The target is the DUF3887 domain-containing protein from Corynebacterium, and the binder is an 89-residue minibinder.

Target sequence: MDSIRQALQAIDAAQQQLHQAVHTARAQGHSWAEIGTALGVSRQAAFKRFGKPVNPYTGEPMPARPTSTITTLTEKLFNLINEGDWEKVTELIHPEDRAELSPEVIRDAWIATASDYGTFTGCHDTIATTASTKNGTEPLDGEITGLAVGVTTLRFEAGEYLGRVAFDRTNLIKGIYIVPTDATETFF

Starting binder sequence: GDEPPLKVEYVIDVAAEKDDDAVYFLIEVIVLPEKRGKLEEFKAEIEKYGEATLTREGNLANIVGVRPPGTSREETARELVRKLRRILR

Nobody measured binding here: the structures, the contacts and the effect of each mutation all came out of a structure prediction model.

The first variant carried P to I at position 5, in the loop leading into the binder's first strand. In the parent, here the starting design, P5 rested against the target's T113 and I178. For the P5I variant, the predicted strength of binding shrank, so the parent stayed as it was. I5 lay against A109, Y161 and I178 of the target and added a backbone-to-backbone hydrogen bond with I178. Those are gains on paper, so the contacts do not explain the loss.

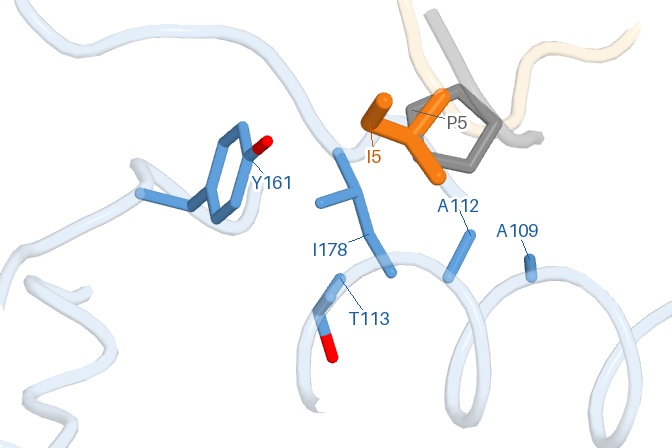
P5I in close-up, with the old side chain in gray, the new one in orange and the target's A109, A112, T113, Y161 and I178 in blue. The close-ups each come from a single predicted structure, whose polar contacts are dashed; the text goes by what most predictions agree on, which may be fewer bonds.

The next variant paired D to N at position 13, in strand 1, with R to E at position 78, in the second helix. D13 touched the target's L147, formed a salt bridge with R169 and sat close to the like-charged D168; R78 lay against the target's Y57. Affinity of the binder for the target following D13N and R78E, with the parent as reference, was predicted to decrease, and neither mutation was kept. N13 held on to L147 and D168 but lost R169, while E78 hardly reached Y57. The weaker hold on Y57 may have contributed, though the pair cannot be separated.

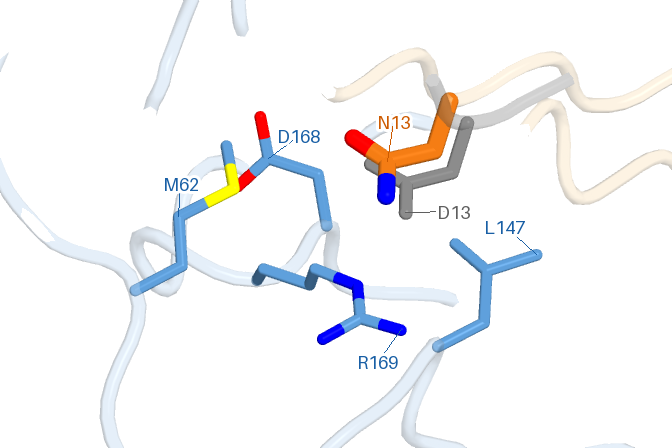
D13N in close-up, with the target's M62, L147, D168 and R169.

Then came L to M at position 6, in the same loop as P5, together with V to L at position 64, in strand 4. L6 sat against the target's L101 and I176, and V64 against its F47 and K48. Introducing L6M and V64L into the binder lowered its predicted affinity for the target, and the parent was retained. M6 shifted to I106, A109, I176 and I178, and L64 to Q44 and F47. Both mutations exchanged one hydrophobic side chain for another, and the contacts give no clear reason for the drop.

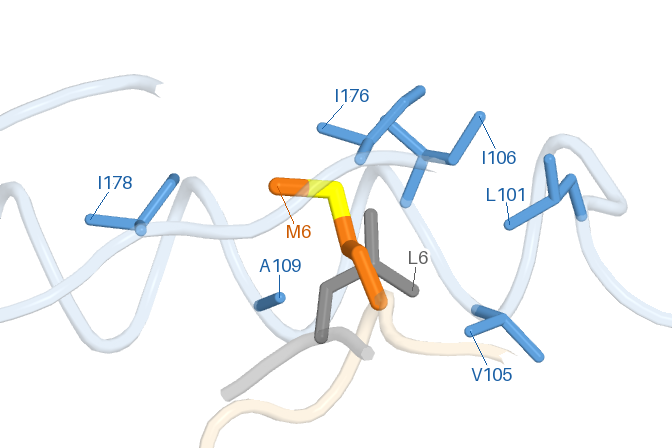
L6M in close-up, with the target's L101, V105, I106, A109, I176 and I178.

At position 73, in the second helix, R was changed to K. R73 lay over the target's V54 and P56. For the R73K variant, the strength of binding was predicted to persist, and the parent was left unchanged. K73 covered the same two residues, and the binder's E51 traded its salt bridge with the target's R43 for a hydrogen bond to S42. Keeping a long, positively charged side chain probably made this a mild exchange.

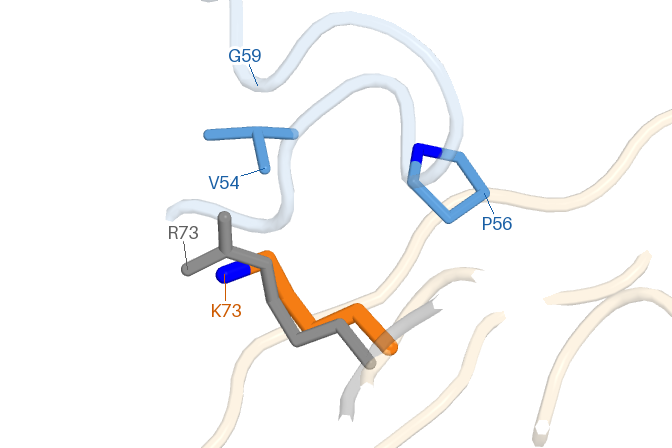
R73K in close-up, with the target's V54, P56 and G59.

The following variant combined L to I at position 32, in the loop after strand 2, with E to D at position 51, in the loop before strand 3. L32 sat against the target's F187, and E51 formed a salt bridge with its R43. Affinity of the binder for the target following L32I and E51D, compared with the parent, was predicted to be maintained; the parent stayed. I32 still met F187. D51 lost the salt bridge and only grazed Q44, likely because its side chain is shorter, yet it kept its negative charge.

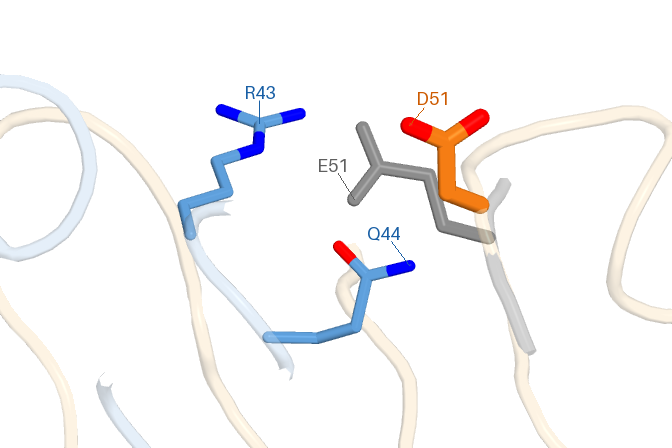
E51D in close-up, with the target's R43 and Q44.

Position 13 was changed again, this time D to M, alongside A to Q at position 77, in the second helix. D13 had the contacts already described, with L147, D168 and R169; A77 sat against the target's P56 and Y57. Introducing D13M and A77Q into the binder lowered its predicted affinity for the target by a large margin, and both were dropped. M13 touched D168 and R169 but not L147, and Q77 kept only P56. The binder's A16 also lost its backbone hydrogen bond with V54. A greasy methionine beside two charged residues is a plausible part of the problem, but A77Q may share the blame.

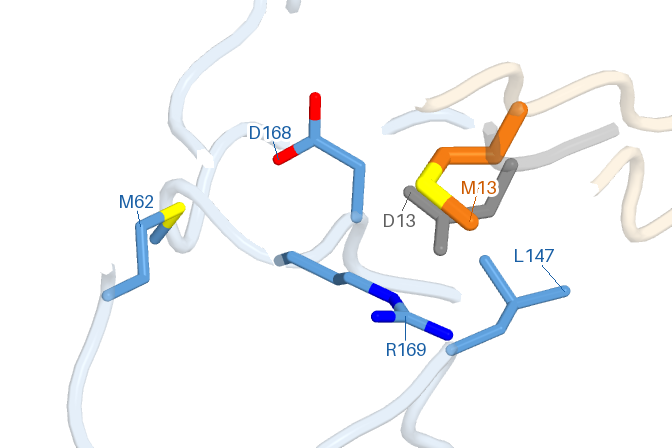
D13M in close-up, with the target's M62, L147, D168 and R169.

The next pair was A to Y at position 16, in strand 1, and A to G at position 77. A16 shared a backbone-to-backbone hydrogen bond with the target's V54, and A77 again covered P56 and Y57. For the A16Y and A77G variant, the predicted strength of binding shrank, and the parent held its place. Y16 kept the hydrogen bond and added contact with V54 and P56, whereas G77 scarcely met P56. Glycine has no side chain to offer Y57, which may have mattered; the effect of the tyrosine remains unresolved.

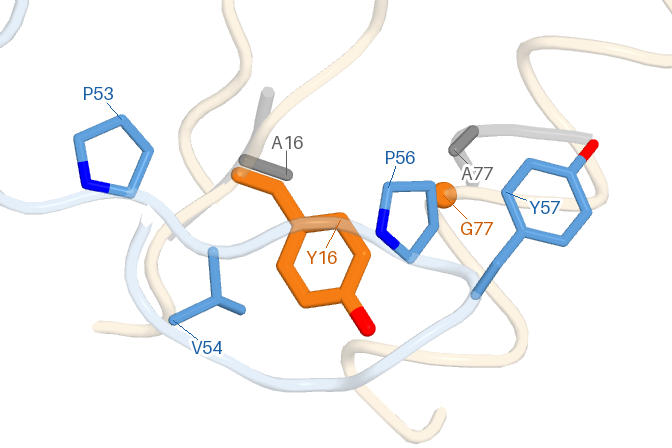
A16Y and A77G in close-up, with the target's P53, V54, P56 and Y57.

Two acidic residues were then changed together: D to S at position 19, in strand 1, and D to E at position 21, in the loop that follows. D19 formed a salt bridge with the target's R26, touched S31 and hydrogen-bonded to the backbone of W32. D21 touched S31 and formed a salt bridge with R43. Affinity of the binder for the target following D19S and D21E, with the parent as reference, was predicted to be maintained, so nothing was carried forward. S19 had only a marginal contact with R26, and E21 kept S31 alone. The contacts do not show why losing both salt bridges cost so little.

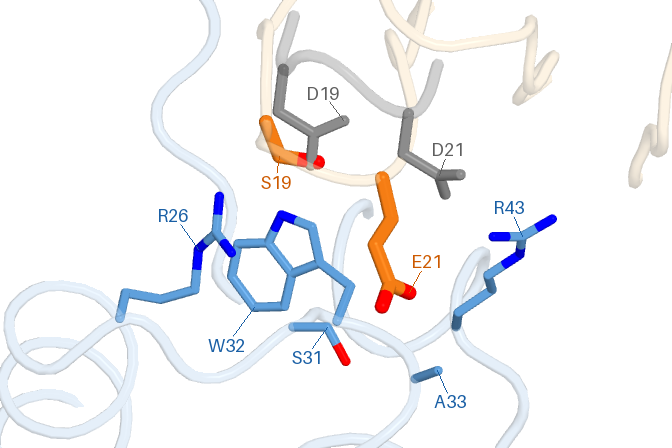
D21E and D19S in close-up, with the target's R26, S31, W32, A33 and R43.

At position 59, in the loop before strand 4, N became S. N59 made a backbone-to-backbone hydrogen bond with the target's A131, and its side chain bonded to the backbone of F187. Introducing N59S into the binder kept its predicted affinity for the target, and the parent remained. S59 preserved both hydrogen bonds and also lay against F187. Serine, like asparagine, is polar enough to hydrogen-bond, which probably explains the even result.

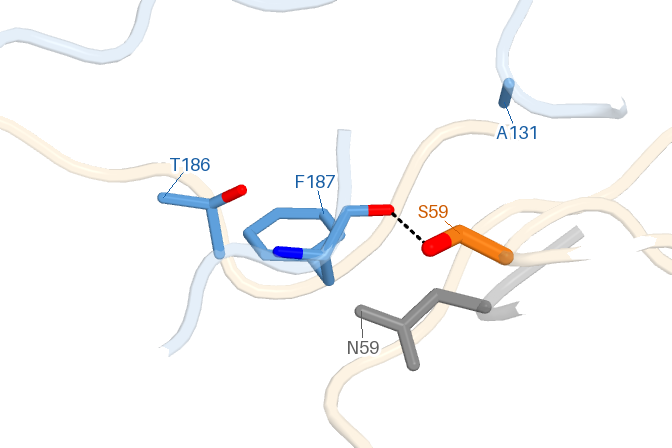
N59S in close-up, with the target's A131, T186 and F187.

Near the end of the second helix, R was replaced by H at position 85. R85 formed salt bridges with the target's E96 and D97 but also sat near the like-charged K174. For the R85H variant, the strength of binding was predicted to persist, and the parent was kept. H85 had no lasting contact with the target. Relief from the repulsion by K174 may have offset the lost salt bridges.

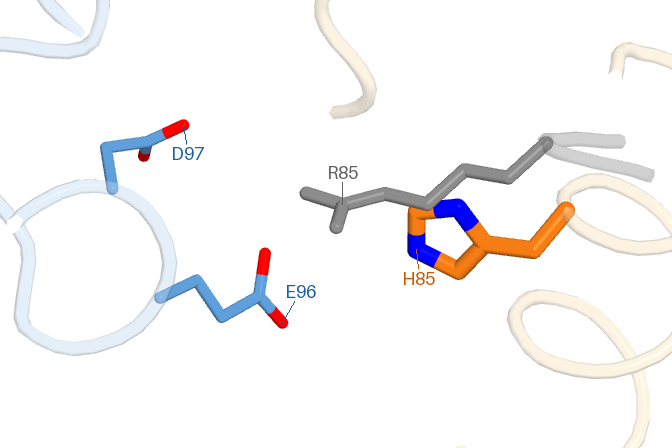
R85H in close-up, with the target's E96 and D97.

The next variant joined D to P at position 2 with V to T at position 8, both in the loop before strand 1. D2 had no lasting contact with the target, and V8 only brushed L101, K174, G175, F187 and F188. Affinity of the binder for the target following D2P and V8T, compared with the parent, was predicted to increase, and this variant became the new parent. P2 met the target's P180. T8 settled against G175 and F188, made a backbone-to-backbone hydrogen bond with I176, and added one from its side chain to the backbone of I176. Threonine's hydroxyl allows that last bond where valine could not, a likely benefit, though D2P was never tested alone. D13 meanwhile lost its contact with R169.

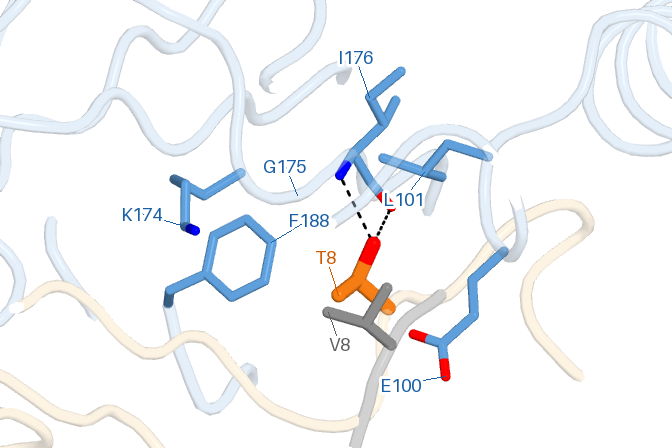
V8T in close-up, with the target's E100, L101, K174, G175, I176 and F188.

With D2P and V8T now in the parent, E was changed to T at position 51. E51 formed a salt bridge with the target's R43. Introducing E51T into the binder lowered its predicted affinity for the target by a large margin, and it was rejected. T51 hydrogen-bonded to Q44 instead, while the binder's L26 lost F47. An uncharged threonine cannot pair with R43, a probable cause; the earlier aspartate had at least kept the negative charge.

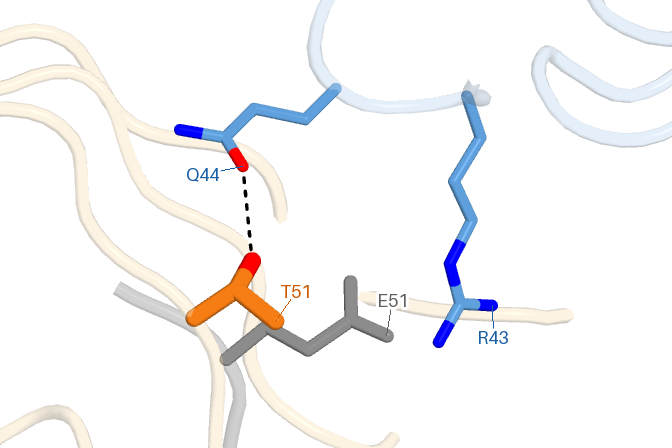
E51T in close-up, with the target's R43 and Q44.

In strand 1, I became V at position 12. The backbone of I12 hydrogen-bonded to the target's K174. For the I12V variant, the strength of binding was predicted to persist, and the parent did not change. V12 made the same bond. Because the backbone supplies it, a modest change of side chain would be expected to matter little.

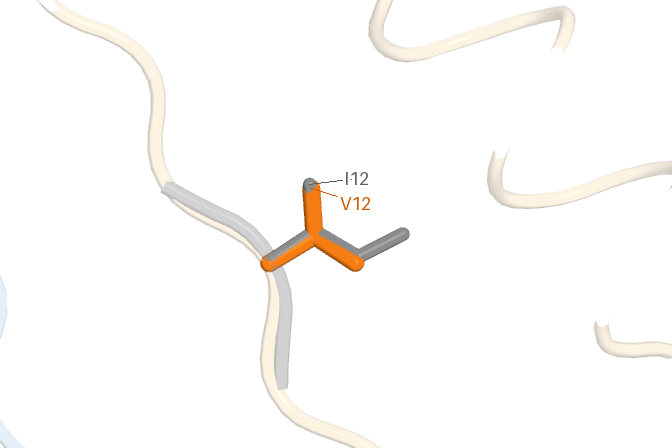
I12V in close-up, where no target residue is close enough to be drawn.

At position 22, at the start of strand 2, A was replaced by V. A22 made only slight contact with the target's R43. Affinity of the binder for the target following A22V, with the parent as reference, was predicted to decrease, so alanine stayed. V22 had no lasting contact, and elsewhere V14 lost Y57 and D21 lost a hydrogen bond to S31. These small shifts do not fully explain the result.

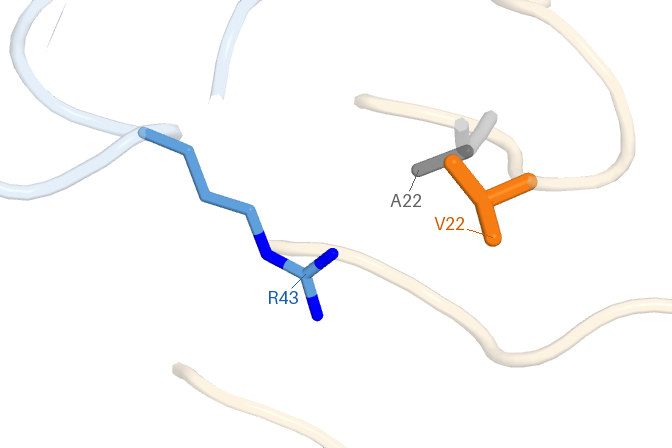
A22V in close-up, with the target's R43.

A to S at position 15, in strand 1, was then combined with V to K at position 66, in strand 4. A15 lay against the target's P53, and V66 against its Q44. Introducing A15S and V66K into the binder lowered its predicted affinity for the target by a large margin, and both were discarded. S15 and K66 had only marginal contacts, and A16 lost its backbone hydrogen bond with V54. Placing a positive lysine in the neighborhood of R43 may have been unfavorable, but the two mutations were not separated.

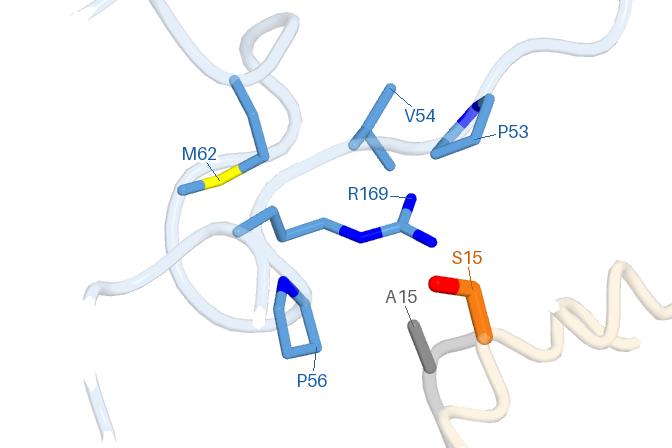
A15S in close-up, with the target's P53, V54, P56, M62 and R169.

Position 13 was changed once more, from D to S, on its own. In this parent D13 touched L147 and D168, still close to the latter's like charge, and no longer had its salt bridge with R169. For the D13S variant, the predicted strength of binding grew, and it replaced the parent. S13 kept L147 and moved out of contact with D168. Removing a negative charge that faced another is the likeliest reason.

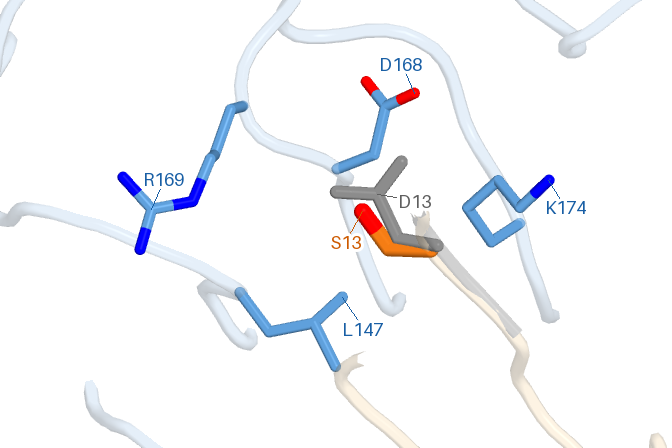
D13S in close-up, with the target's L147, D168, R169 and K174.

That left the D13S variant as the best design overall, carrying D2P, V8T and D13S, with a predicted affinity far above that of the starting design.

Final binder sequence: GPEPPLKTEYVISVAAEKDDDAVYFLIEVIVLPEKRGKLEEFKAEIEKYGEATLTREGNLANIVGVRPPGTSREETARELVRKLRRILR

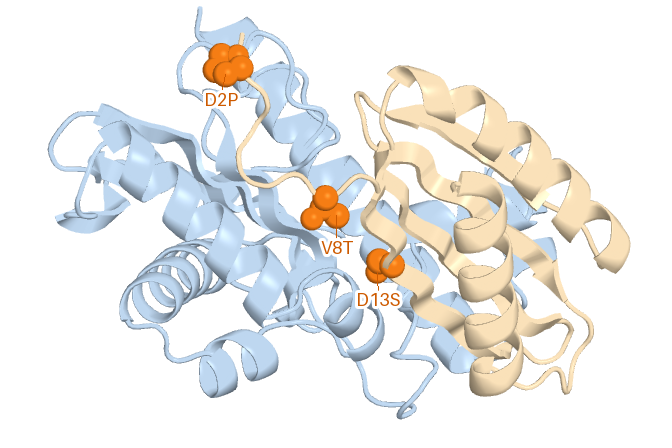
The whole final complex, with the target in pale blue, the binder in pale orange and the side chains that differ from the start as orange spheres.

Taken together, the predictions favor a binder whose first loop and strand run along the target's I176 to I178 stretch. Position 5 did better with proline than isoleucine, and position 8 seems to suit a threonine that can hydrogen-bond to I176, though that gain came jointly with D2P. Position 13, beside D168, favored a small, uncharged serine over aspartate; methionine fared badly there, but only in a pair.

Hydrophobic side chains at V11, I30 and L32 meet the target's L147, F187 and F188, and Y24 covers W32 and F47. Of these only L32 was varied, and isoleucine was tolerated alongside E51D. Near R43, position 51 favored an acid: threonine cost a great deal. E17 pairs with R26 and was never varied, whereas the salt bridges of D19 and D21 proved dispensable when changed together.

Alanine looks best kept at position 22, and probably at 77, where glycine and glutamine each appeared in weaker pairs. Lysine at 66 is best avoided until tested alone. Positions 12, 59, 73 and 85 tolerated the single mutations tried, which leaves some freedom there.